# Refining a minibinder against the MATH domain of rat meprin A subunit alpha

Target sequence: GVWTIRNISQVLENTVKGDRLVSPRFYNSEGYGFGVTLYPNGRITSNSGYLGLAFHLYSGDNDVILEWPVENRQAIMTILDQEPDARNRMSLSLMFTTSKYQTSSAINGSVIWDRPTKVGVYDKDCDCFRSIDWGWGQAISHQMLMRRNFLKDDTLIIFVDF

Starting minibinder, 85 residues: MAEDLPPFSQEDLDEEVDALVSGQASSESRSAGRKAIAEAMEFFLRNDPEFRAILNDPDLSEREKHRLIYRLMRLALSQRNAEPI

Predicted structure:
Amino acid sequence: GVWTIRNISQVLENTVKGDRLVSPRFYNSEGYGFGVTLYPNGRITSNSGYLGLAFHLYSGDNDVILEWPVENRQAIMTILDQEPDARNRMSLSLMFTTSKYQTSSAINGSVIWDRPTKVGVYDKDCDCFRSIDWGWGQAISHQMLMRRNFLKDDTLIIFVDF
Amino acid sequence: MAEDLPPFSQEDLDEEVDALVSGQASSESRSAGRKAIAEAMEFFLRNDPEFRAILNDPDLSEREKHRLIYRLMRLALSQRNAEPI
Repeated sequence: GVWTIRNISQVLENTVKGDRLVSPRFYNSEGYGFGVTLYPNGRITSNSGYLGLAFHLYSGDNDVILEWPVENRQAIMTILDQEPDARNRMSLSLMFTTSKYQTSSAINGSVIWDRPTKVGVYDKDCDCFRSIDWGWGQAISHQMLMRRNFLKDDTLIIFVDF
Repeated sequence: MAEDLPPFSQEDLDEEVDALVSGQASSESRSAGRKAIAEAMEFFLRNDPEFRAILNDPDLSEREKHRLIYRLMRLALSQRNAEPI
């Protein structure tokens, strides 16, 4: 999936620590629903001066035919360097692999990647369930974000593959 | 893996990339960071066939090799550092 965030300068100016943006819901070829959370000014004090970036699953109609918990599947998120010549792009990619050992006390030690209807929370915006976010409180510094061509035309572009 | 990924930081990696992209030497105060990055590169040379393939590709310029190597190292770091948010 592709997440395009326009007016990123205003987003950075008008958000504070802890504020977040949530991507549209995406589906992969197998039918898993997923999305991305962005913290433009970090989630906690130690994240000051950074974007935070995290991945979550959504529940969906395909869940009954899918495997759960999700195991050994890569999530790759890319902040696109919008340099016109693709050979000169220095895009920033971040990844993790889902594992049955990725648990959280917030869901009583359950595996984060089990069915979101079982271990997630209701999200009224999609009328579906959403897992706990997994990712990076310090995905990219604001200093690095201002380099290369990440913010061309005041626009941030994030690819997410799952 | 027969050996653990040696420690290196996002800041040290980003600083080395900035020096590479700008054509400037990294600062003297970063000598420990440069050593950490060199040790990490040595690990990747021993353990990552894609890392070796990039370095040995005769069609890639040095600049292209460094950019691709940076991408591989950031992916490995991010995989190690991912956490509940």

The binder's helix 4 lay along target strand residues L92 to M95, while helix 1 met target M90, M144 and R147. The binder's C-terminal tail followed the target loop from D133 to W136, forming backbone hydrogen bonds with it.

All structures and binding effects described here were computed, and nothing was measured. Each candidate was made from the working design, meaning the best so far, and compared with it.

## E11V, D14F, V21W and R67L

Combining E11V, D14F and V21W in helix 1 with R67L in helix 4 ranked far worse. Binder E11 had grazed target Y50, D14 had rested on target M144, and V21 and R67 had both touched target M90. The replacements removed three charges and added bulky rings, possibly crowding the interface, but no reliable pose emerged to check this.

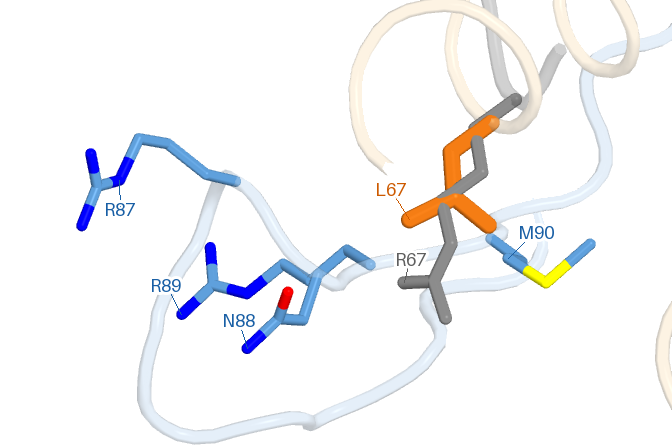
R67L is shown with the old side chain in gray, the new one in orange and target R87, N88, R89 and M90 in blue. Dashes in these pictures mark polar contacts in a single prediction; the text counts only contacts that most of the models share.

## D18Y, A82N and E83S

The calculation strongly disfavored D18Y in helix 1 with A82N and E83S in the tail. The binder could not be placed with confidence. Tyrosine could not supply binder D18's salt bridge to target R147, and polar asparagine may have fitted poorly where binder A82 had nestled against target W134 and W136.

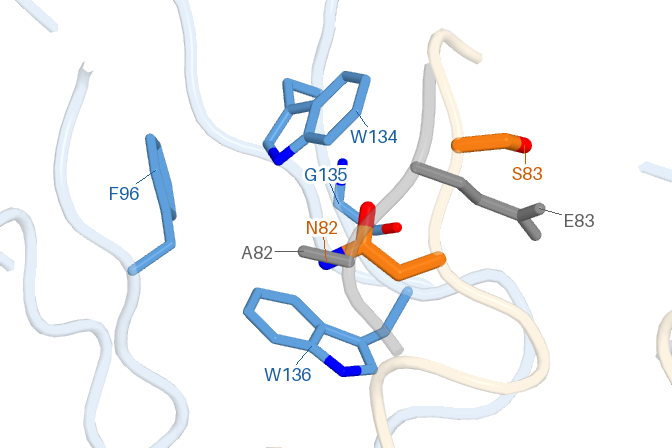
A82N and E83S are shown near target F96, W134, G135 and W136.

## I85V

I85V, at the tip of the tail, probably ranked worse. Valine kept the backbone hydrogen bond to target D133 and the packing against target Y39 and A54, but lost touch with target R43 and W136. Being one carbon smaller, it may have filled this largely hydrophobic spot less well.

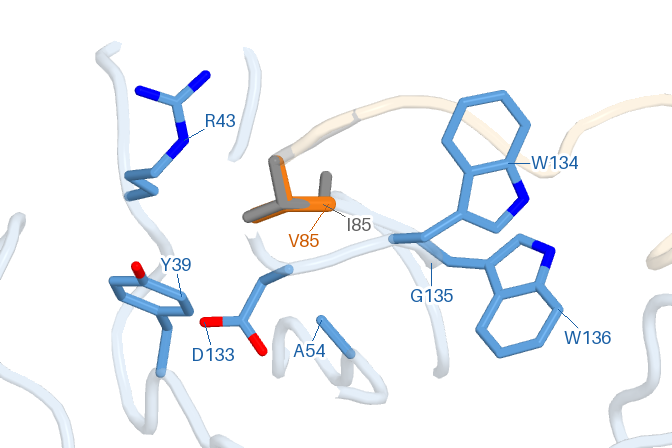
I85V is shown among target Y39, R43, A54 and D133 to W136.

## Y70R, R74Q, A82P and E83G

Y70R and R74Q in helix 4, with A82P and E83G in the tail, scored far below the working design. Binder Y70 had lain against target M90, and R74 had touched target L92 while hydrogen bonding to the backbone of target A139. Glutamine's shorter reach or proline's constraint on the tail could have mattered, though the pose was too uncertain to tell.

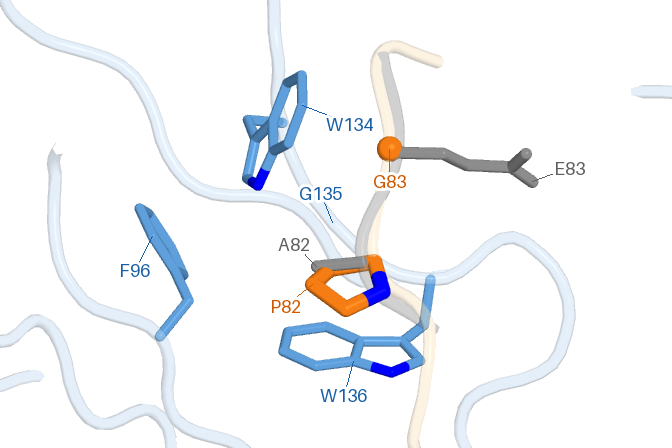
A82P and E83G appear beside target F96 and W134 to W136.

## Q79E

Q79E in helix 4 was predicted to boost binding, and this candidate became the working design. Like glutamine, glutamate packed against target M95 and shared a backbone hydrogen bond with it. It also reached target F96 and hydrogen bonded to both the side chain and backbone of target T97. A carboxylate accepts hydrogen bonds at both oxygens, which plausibly suited threonine's hydroxyl and backbone NH.

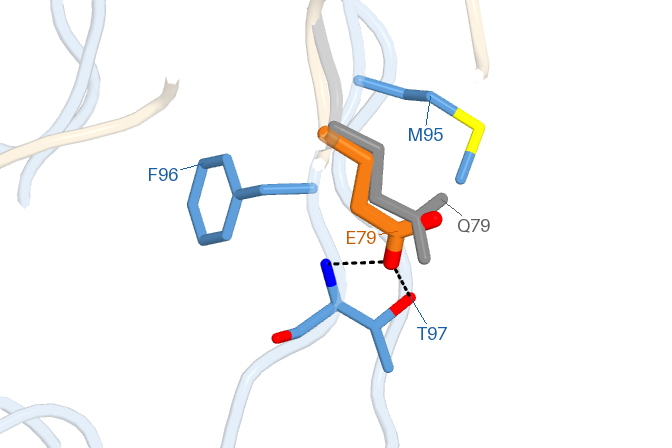
Q79E is shown with target M95, F96 and T97.

## E83R

The tail replacement E83R left the ranking about level and was not kept. Both residues hydrogen bonded to target G135 through the backbone, which probably explained the tolerance for a reversed charge. Elsewhere, binder R71 gained contact with target S91, while binder V21 and I85 lost some packing.

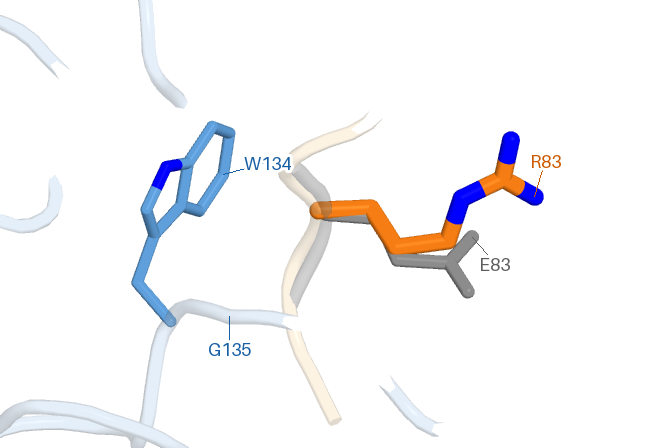
E83R appears next to target W134 and G135.

## D48S, N81M, E83G and I85V

The predicted effect of D48S, N81M, E83G and I85V was roughly neutral, so the working design stood. Binder loop position 48 had no lasting target contact, and position 81 in helix 4 only brushed target G135 and W136, before and after. Glycine preserved the backbone bond to target G135. Binder V85 retained contact with target W136 this time, perhaps limiting the cost of the smaller side chain.

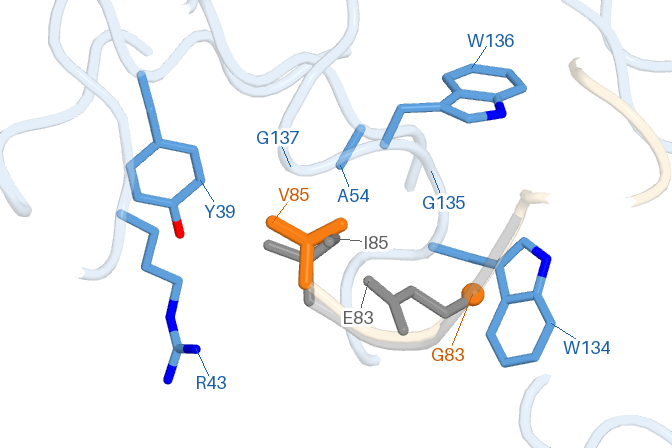
I85V and E83G are shown with target Y39, R43, A54 and W134 to G137.

## E11D

E11D in helix 1 scored about even with the working design and was set aside. The shorter acid still hydrogen bonded to target Y50, suggesting that either carboxylate could serve. Binder E15 gained a salt bridge to target R147, while binder E79 lost contact with target F96 and the backbone of target T97.

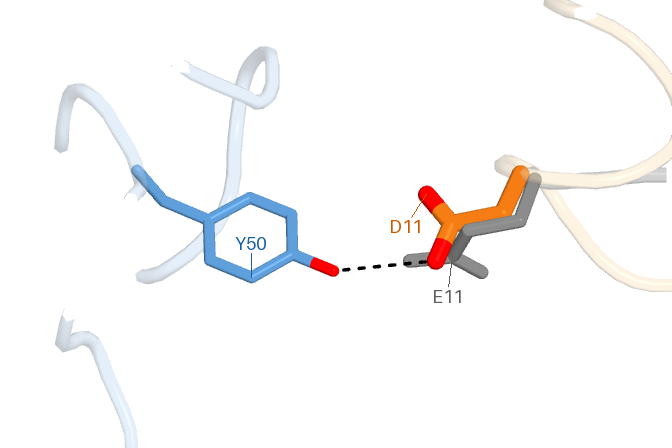
E11D is shown beside target Y50.

## R74Y, L75I, N81V and I85Y

R74Y, L75I and N81V in helix 4, plus I85Y in the tail, had a strongly negative predicted effect. No dependable pose resulted. Binder R74 and L75 had together covered target L92 to M95, and the new beta-branched residues may have unsettled their helix. Tyrosine might also have been too large for binder I85's niche by target Y39 and A54.

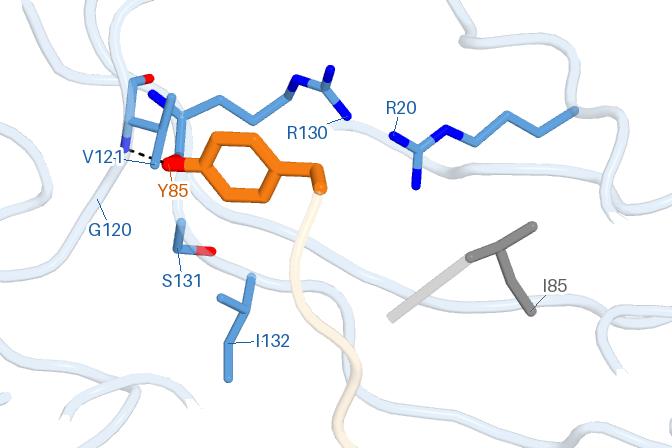
I85Y is shown with the old binder laid onto the new pose, near target R20, G120, V121 and R130 to I132.

## S22A

S22A in helix 1 was disfavored by the calculation. Neither residue made a persistent target contact. Binder R67 and E79 lost contacts with target R89, F96 and T97, but the same losses had accompanied the neutral D48S combination, so the contacts left this result unexplained.

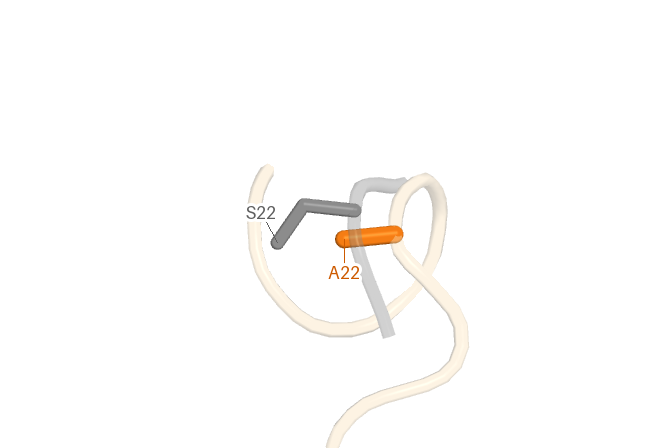
S22A is shown with no target residue close enough to draw.

## E11A, V17M, R74H and E83Y

Together, E11A, V17M, R74H and E83Y were predicted to diminish binding sharply. The pose became unreliable. In helix 1, alanine removed the group that had bonded to target Y50, and methionine lengthened a side chain facing target M90. In helix 4, histidine probably lacked arginine's reach to the backbone of target A139, although no single replacement could be blamed.

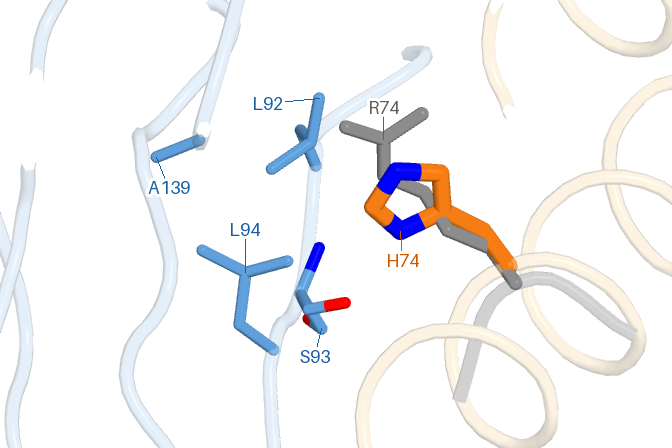
R74H is shown near target L92, S93, L94 and A139.

## L5M, P7N and E11D

The candidate with L5M, P7N and E11D ranked far better and became the working design. Binder positions 5 and 7, in the N-terminal loop, had no stable target contact before or after. Binder D11 kept the hydrogen bond to target Y50 and now packed against it too. Binder D14 reached target L92, and binder E15 gained contact with target M144 and a salt bridge to target R147.

Since E11D alone had been neutral, the loop replacements apparently mattered, by themselves or in concert with it. They may have helped helix 1 settle onto the target.

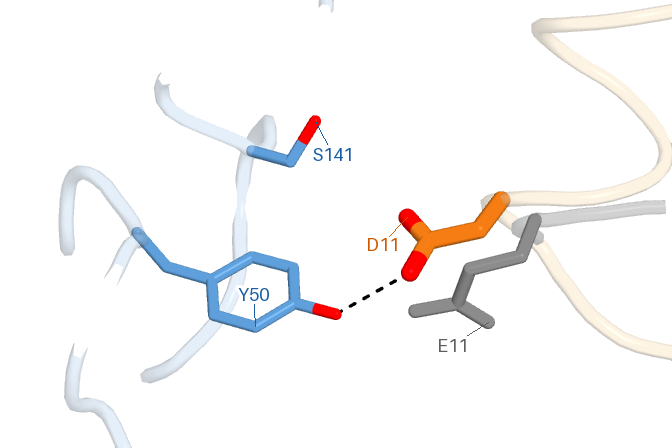
E11D appears with target Y50 and S141.

## V17M, D18Q, V21Q and N81M

V17M, D18Q and V21Q in helix 1, with N81M in helix 4, made little difference to the ranking and were not adopted. Binder M17 still touched target M90. Binder Q18 gave up the salt bridge but packed against target R147 and R148, while binder Q21 added a hydrogen bond to the backbone of target R89. These gains may have offset the missing charge and the hydrogen bonds lost by binder R63 and R67.

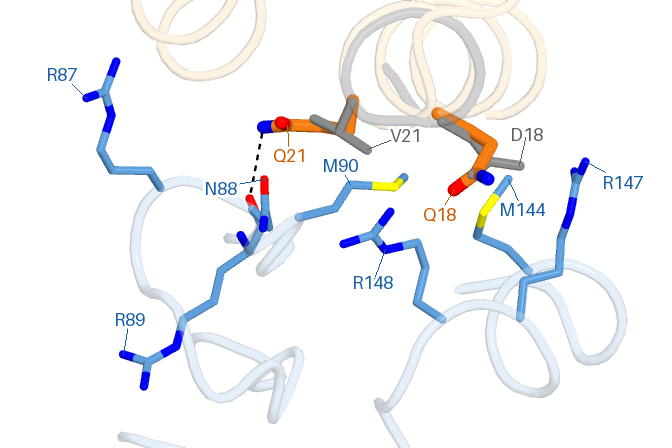
D18Q and V21Q are shown among target R87 to M90, M144, R147 and R148.

## S22T, F44L, L45H and L55E

The calculation slightly favored S22T, F44L, L45H and L55E, and all were carried forward. In helix 1, threonine packed against target R148, which serine had only skimmed, perhaps thanks to its extra methyl group. The other positions, in helices 2 and 3, had no regular target contact in either design, but indirect contributions could not be excluded.

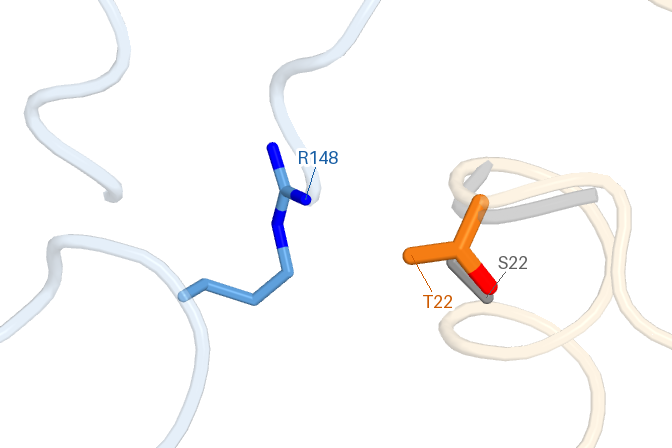
S22T is shown beside target R148.

## Q10A, S78N, P84N and I85V

Q10A, S78N, P84N and I85V scored below the working design. In helix 1, alanine lost glutamine's hydrogen bonds to the backbone of target Q138 and A139. In helix 4, the larger asparagine lost serine's bond to the backbone of target M95. Along with binder V85's reduced packing at target D133, these losses seemingly outweighed a new hydrogen bond from binder N84 to target S104.

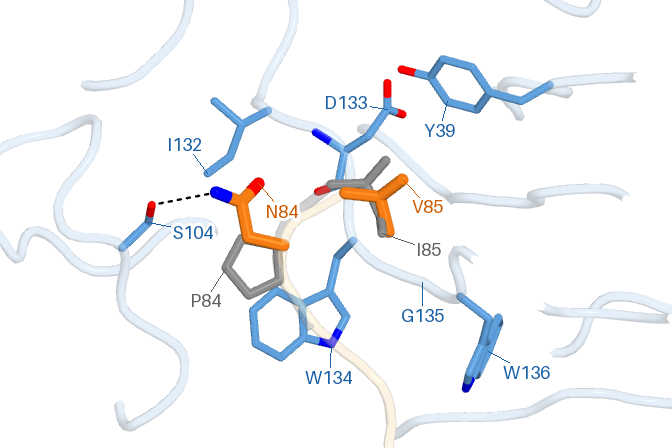
I85V and P84N appear with target Y39, S104 and I132 to W136.

## The final design

The best design carried L5M, P7N, E11D, S22T, F44L, L45H, L55E and Q79E. It ranked far better than the start, with a confidently predicted interface.

Final sequence: MAEDMPNFSQDDLDEEVDALVTGQASSESRSAGRKAIAEAMEFLHRNDPEFRAIENDPDLSEREKHRLIYRLMRLALSERNAEPI

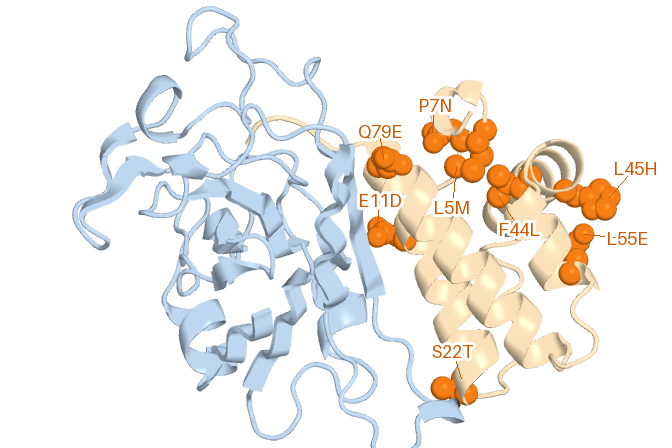
The whole final complex is shown with the target in pale blue, the binder in pale orange and side chains that differ from the start as orange spheres.

## What the predictions favored

Along helix 4, the clearest preference was for glutamate at binder position 79, facing target T97. The favored designs also kept hydrophobic L75 against the target strand, with long R74 and small S78 hydrogen bonding to target backbone. Binder R63 and R67 bonded to the target stretch from A86 to R89.

On helix 1, the predictions favored an acid at position 11 for target Y50, acids at 15 and 18 for target R147, and modest side chains at 17, 21 and 22 against target M90 and R148, though D18Q was tolerated in combination. Binder Q10 added hydrogen bonds, and binder M5 and N7 were favored together with D11.

The tail appeared to rely on backbone pairing, a small residue at 82 and an aliphatic one at 85, probably best isoleucine. Position 83 tolerated arginine or glycine.

The calculations argued against replacing binder R74 or A82, putting bulky aromatics on the contact face of helix 1 or at position 85, and using alanine at 22. Of these warnings, only the last rested on an isolated replacement.